# Side-chain replacements in a minibinder against DNA polymerase III subunit chi

A tryptophan on a surface helix was the most distinctive residue of the site modelled on the chi subunit of DNA polymerase III from Pseudomonadota. Around it lay other aromatic side chains, prolines and loops with accessible backbone. All structures and binding effects described here were computed rather than measured, and however plausible, they remain predictions.

Target sequence: MTRVDFYHLQKQTLEQVLPKLLEKAYSTGKNIKIKVGNEMRVEFINSHLWTFDDTSFIPHGSKKDGFAELQPIWLSSDNDNPNHAALLFLVDGAAVSADDAGAYERIFNIFDGNLETAVEQSRGLWKEFKAAGMETYYWQQEENGRWIQKA

Starting binder, 68 residues: MSELPANEAAIERRVRALEERVDVEALEEAVRRYRGEFGNREGYQRLAAEYGIEIVSIFLLMRALRRR

In the starting model, binder Asn40, Arg41, Tyr44 and Phe59 surrounded that tryptophan, target Trp50. Binder Arg14, Val56 and Leu60 met target Leu70, while binder Arg63 and Arg67 reached the loop around target Gly29. Each trial was made on, and compared with, the best design so far, called the reference.

## Trial 1: Val22Ile

Val22Ile, in a binder loop, was predicted to be harmless but no real help. Neither side chain kept in contact with the target, so the extra methyl group probably had nothing to engage. The starting design remained the reference.

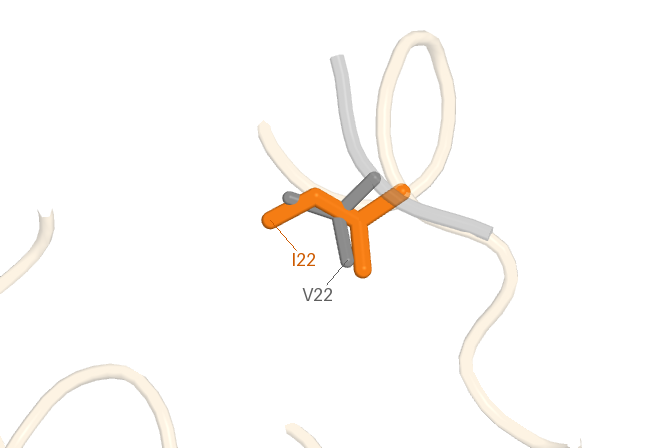
Val22Ile, with the old side chain gray and the new one orange; target residues, blue in close-ups, are too distant to appear here. Dashes in these pictures mark polar contacts in a single prediction; the discussion ignores those that don't recur across predictions.

## Trial 2: Arg66Tyr

Arg66Tyr, in binder helix 4, was predicted to destabilize the complex severely. The arginine had rested against target Phe57, whereas the tyrosine variant could not be placed reliably. A rigid ring may have fitted poorly where a flexible chain had lain.

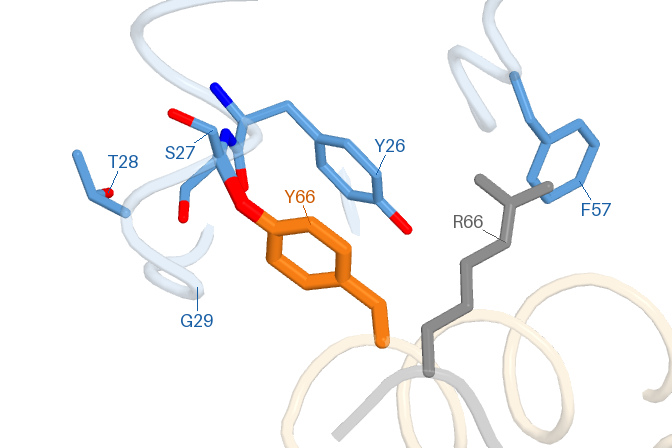
Arg66Tyr, with target Tyr26, Gly29 and Phe57.

## Trial 3: Phe59Tyr

With Phe59Tyr in helix 4, the modelled interface deteriorated sharply. Phenylalanine had packed against target Trp50 and Pro59. Tyrosine kept Pro59 but left Trp50, meeting target Phe57 and Pro72 and hydrogen bonding to target Tyr26. The binder shifted, and although new contacts formed elsewhere, its Asn40 no longer packed against Trp50 and its Arg35 lost contacts with target Thr55 and Ser56. Accommodating a hydroxyl in this largely nonpolar patch apparently cost more than it returned.

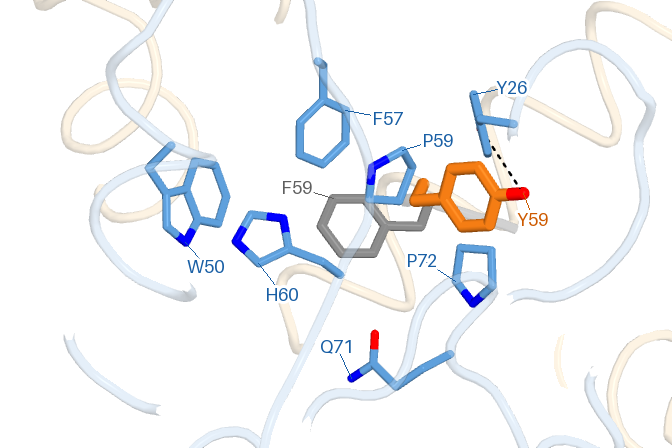
Phe59Tyr, with target Tyr26, Trp50, Phe57, Pro59 and Pro72.

## Trial 4: Arg63Tyr

The Arg63Tyr variant was predicted to bind far more weakly. From helix 4, arginine had lain against target Tyr26 and Pro72 and hydrogen bonded to Asn31 and the backbone of Gly29 and Lys30. No dependable arrangement emerged with tyrosine, which probably could not replace the long reach and spread of hydrogen-bond donors that arginine offered this loop.

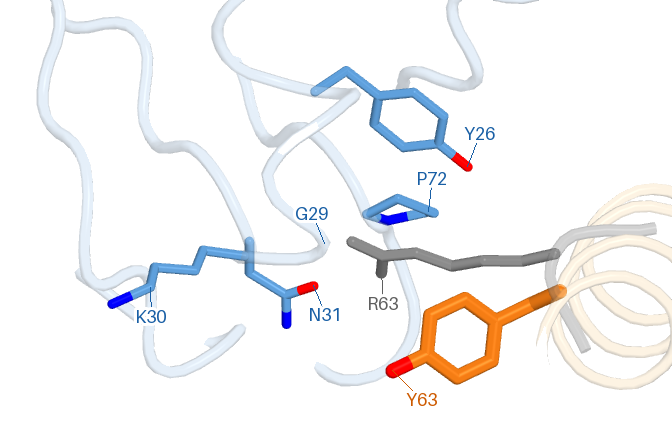
Arg63Tyr overlaid on the reference pose, with target Tyr26, Gly29, Lys30 and Asn31.

## Trial 5: Phe59Ile

Phe59Ile was predicted to be very harmful. It removed the ring that had met target Trp50 and Pro59, and the binder's position became uncertain. Together with the tyrosine result, this suggested a need for a side chain both flat and nonpolar, which the shorter, branched isoleucine only partly met.

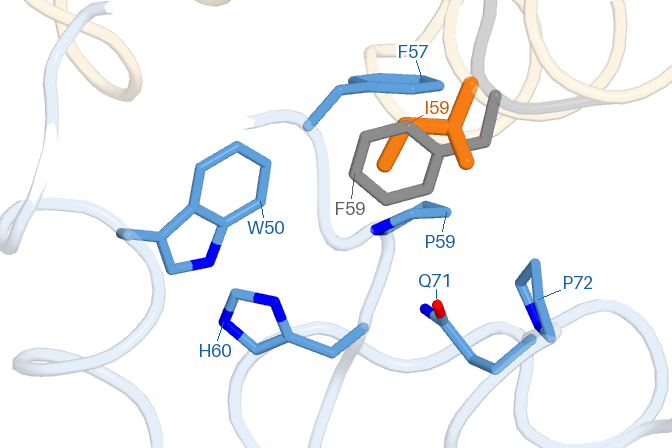
Phe59Ile, with target Trp50, Phe57 and Pro59.

## Trial 6: Arg35Leu

Arg35Leu, in helix 2, was predicted to destabilize the complex greatly. Arginine had hydrogen bonded to the backbone of target Asp54 and Ser56 while leaning on Thr55. A leucine side chain cannot make such bonds, which may explain why the variant had no well-defined placement.

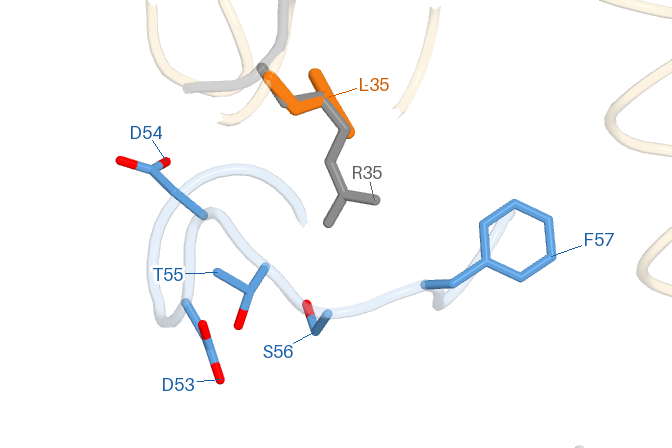
Arg35Leu overlaid on the reference pose, with target Asp54, Thr55 and Ser56.

## Trial 7: Tyr44Trp

Tyr44Trp, in helix 3, made the modelled interface deteriorate badly. Tyrosine had sat against target Trp50, but the variant gave no trustworthy model of the complex. The larger indole may have crowded the other binder residues gathered there.

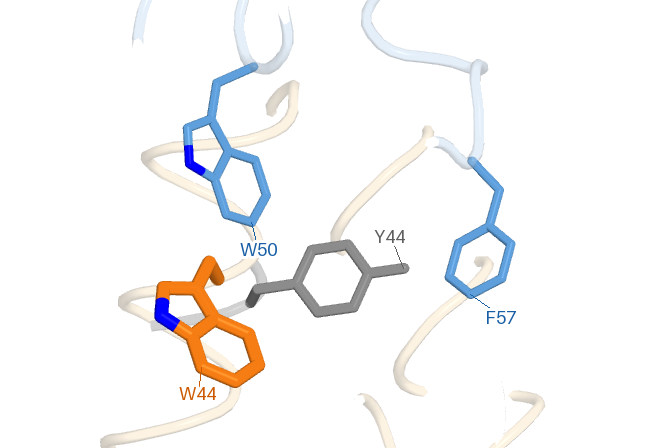
Tyr44Trp overlaid on the reference pose, with target Trp50 and Phe57.

## Trial 8: Arg66Leu

With Arg66Leu, the binder was predicted to bind more weakly. Leucine preserved the packing against target Phe57, but binder Arg63 lost its hydrogen bond to the backbone of target Lys30. Since tyrosine had also fared poorly, arginine's charge or flexibility seemed to matter beyond simple packing.

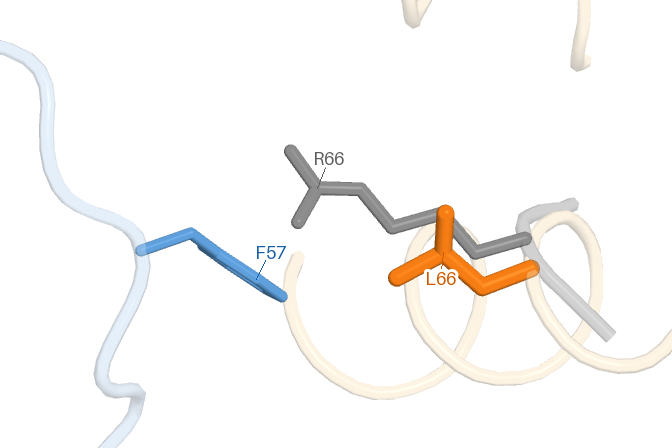
Arg66Leu, with target Phe57.

## Trial 9: Asn7Asp

Asn7Asp, in helix 1, was predicted to be highly harmful. Asparagine had touched target His84, and with aspartate the binding geometry was left unresolved. These side chains are similar in shape, so the likely cause was the new negative charge, perhaps repelled by nearby target Glu69.

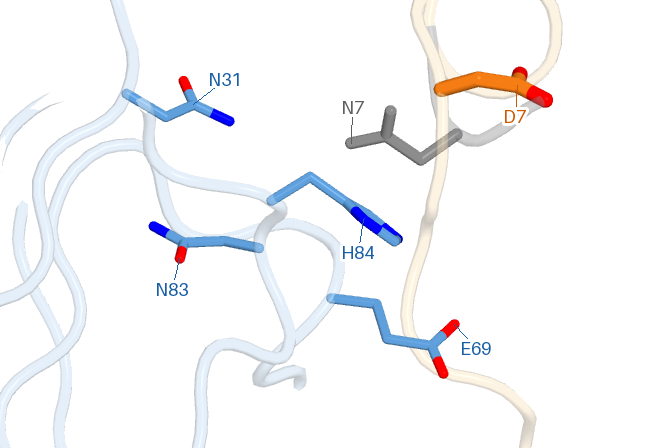
Asn7Asp overlaid on the reference pose, with target Glu69 and His84.

## Trial 10: Glu12Ala

Glu12Ala, also in helix 1, was predicted to stabilize the complex. Neither residue made a lasting target contact, but the interface changed elsewhere. Binder Asn40 gained a hydrogen bond to the backbone of target Asp53 and packing against Phe57, and binder Arg41 formed a salt bridge with target Asp65. Binder Arg35, Met62 and Arg63 lost packing against target Thr55, Phe57 and Pro72, respectively.

The effect appeared indirect, possibly reflecting alanine's preference for helices or the removal of a negative charge. The Glu12Ala design became the reference.

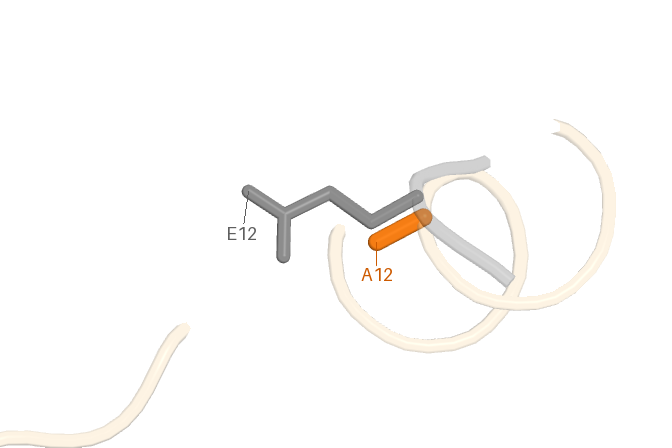
Glu12Ala, with no target residue near enough to draw.

## Trial 11: Arg35Val

The modelled interface deteriorated with Arg35Val. In the new reference, arginine had hydrogen bonded to the backbone of target Thr55 and lain against Ser56. Valine only grazed target Asp54, and the salt bridge from binder Arg41 to target Asp65 disappeared. Like leucine, it presumably lacked the length and polarity to engage this loop.

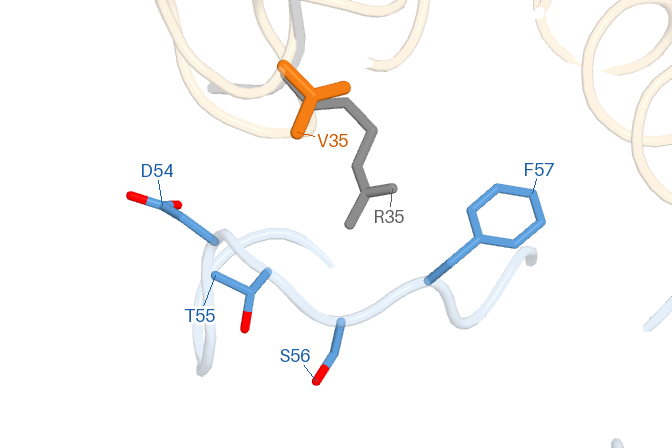
Arg35Val, with target Asp54, Thr55 and Ser56.

## Trial 12: Asn40Lys

Asn40Lys, in helix 3, left predicted binding essentially unchanged. Asparagine had hydrogen bonded to the backbone of target Trp50 and Asp53 and packed against Trp50 and Phe57. Lysine kept the Trp50 packing and the Asp53 bond, and also bonded to the backbone and side chain of target Ser56. Binder Arg35, Ile55 and Met62 gained packing. One polar network seemed to substitute for another, and the replacement was not carried forward.

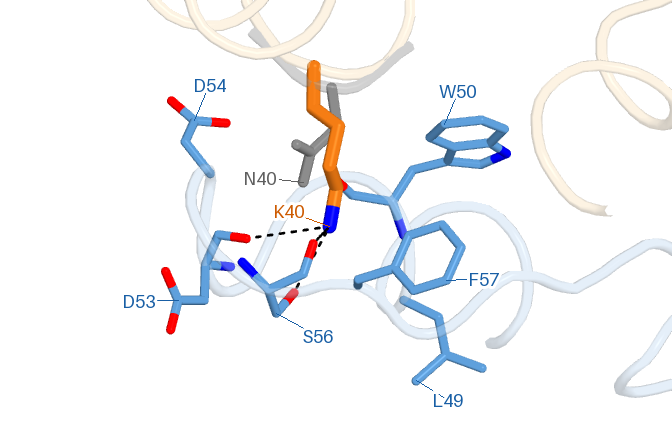
Asn40Lys, with target Trp50, Asp53, Ser56 and Phe57.

## Trial 13: Asn40Phe

Much weaker binding was predicted for Asn40Phe. The variant found no convincing position on the target. Unlike asparagine or lysine, phenylalanine offered no side-chain donor to the backbone around target Trp50 and Asp53, and its bulk may also have interfered.

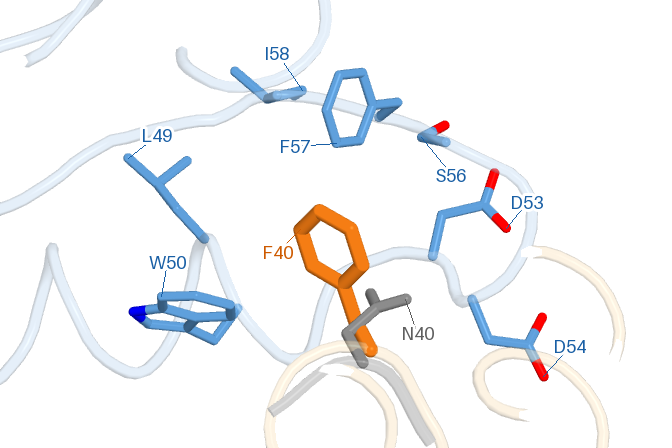
Asn40Phe, with target Trp50, Asp53 and Phe57.

## Trial 14: Phe59Tyr

Phe59Tyr, now made alongside Ala12, was again predicted to be harmful, though less severely. In this reference, phenylalanine had contacted target Trp50, Phe57 and Pro59. Tyrosine exchanged Trp50 for target Pro72 and hydrogen bonded to the backbone of target His60. In both backgrounds, the hydroxyl appeared to draw the ring away from the tryptophan toward a polar partner.

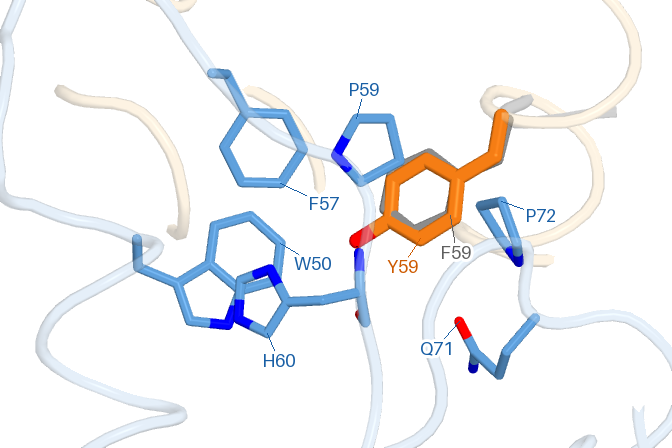
Phe59Tyr, with target Trp50, Phe57, Pro59, His60 and Pro72.

## Trial 15: Asn7His

The Asn7His variant was predicted to bind more tightly. Histidine retained asparagine's contact with target His84, while also packing against target Glu69 and hydrogen bonding to its backbone. The larger polar ring plausibly spanned the gap between these residues without bringing aspartate's negative charge. This design, carrying His7 and Ala12, became the reference.

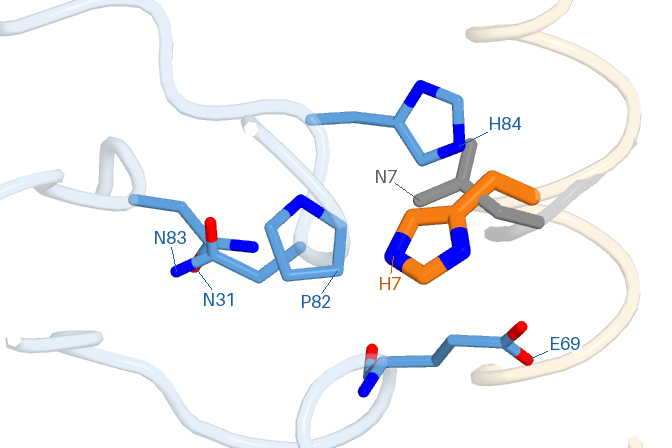
Asn7His, with target Glu69, Asn83 and His84.

## Trial 16: Ala17Glu

Ala17Glu, in helix 1, was predicted to destabilize the complex strongly. Alanine had made no persistent target contact, and the variant could not be positioned with confidence. Contacts did not explain the result, although the added charge or bulk may have disturbed the binder itself.

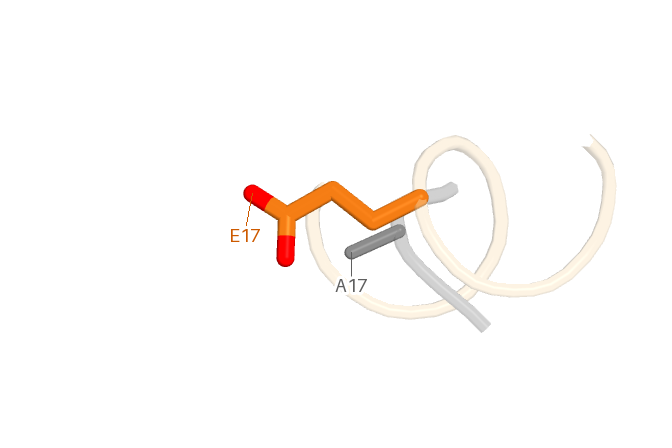
Ala17Glu overlaid on the reference pose, with no target residue in range.

## Trial 17: Leu18Lys

Leu18Lys, at the next position, was also predicted to be very harmful. Leucine had not steadily engaged the target, yet no reliable complex was obtained with lysine. One possibility was that leucine helped pack the binder's helices together, where a charge would be poorly tolerated.

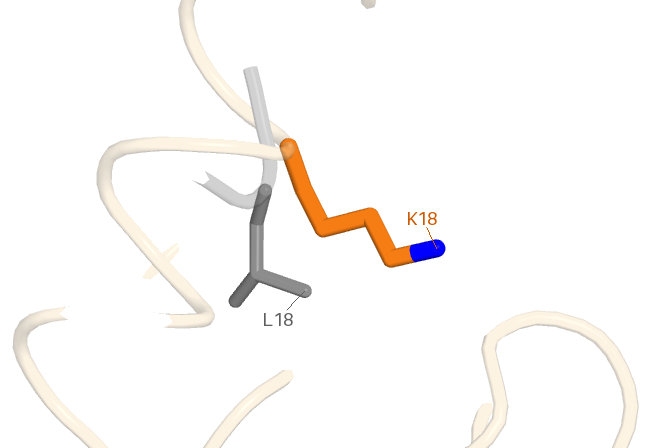
Leu18Lys overlaid on the reference pose, with no target residue close enough to show.

## The final design: Asn7His and Glu12Ala

The best design combined Asn7His with Glu12Ala. It was predicted to bind far more tightly than the starting design, and its interface was modelled with confidence.

Final sequence: MSELPAHEAAIARRVRALEERVDVEALEEAVRRYRGEFGNREGYQRLAAEYGIEIVSIFLLMRALRRR

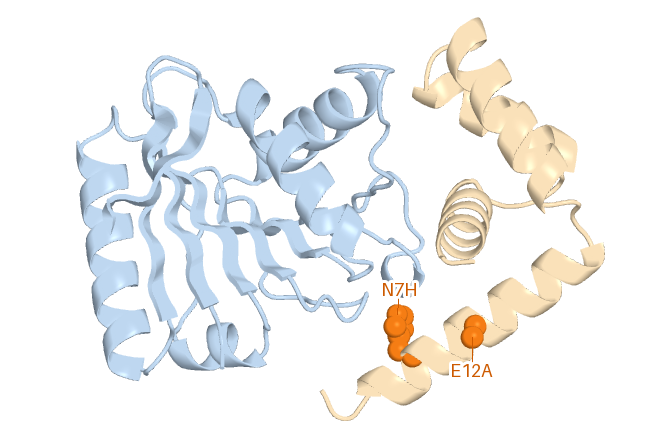
The final complex, with the target pale blue, the binder pale orange, and binder His7 and Ala12 as orange spheres.

## What the predictions favored

The predictions favored closely fitted aromatic packing around target Trp50 and Phe57. Binder position 59 preferred phenylalanine to tyrosine or isoleucine, and position 44 preferred tyrosine to the bulkier tryptophan. Position 40 accepted a hydrogen-bond donor, asparagine or lysine, but not phenylalanine. Binder Arg41 linked target Trp50 and Asp65, and binder Ile11, Arg14, Glu54, Val56 and Leu60 covered the patch formed by target Phe67 and Leu70, although none of these was varied.

Around this core, the models favored polar side chains able to reach target backbone, namely histidine at binder position 7 for Glu69 and arginine at 63 for the Lys30 loop. Arginine was also preferred at 35 and 66, even though neither held a steady contact in the final model. Away from the interface, alanine was favored at 12.

The predictions argued against aspartate at 7, aliphatic side chains at 35, tyrosine at 63, and tyrosine or leucine at 66. They also disfavored introducing glutamate at 17 or lysine at 18, despite the distance of these positions from the target.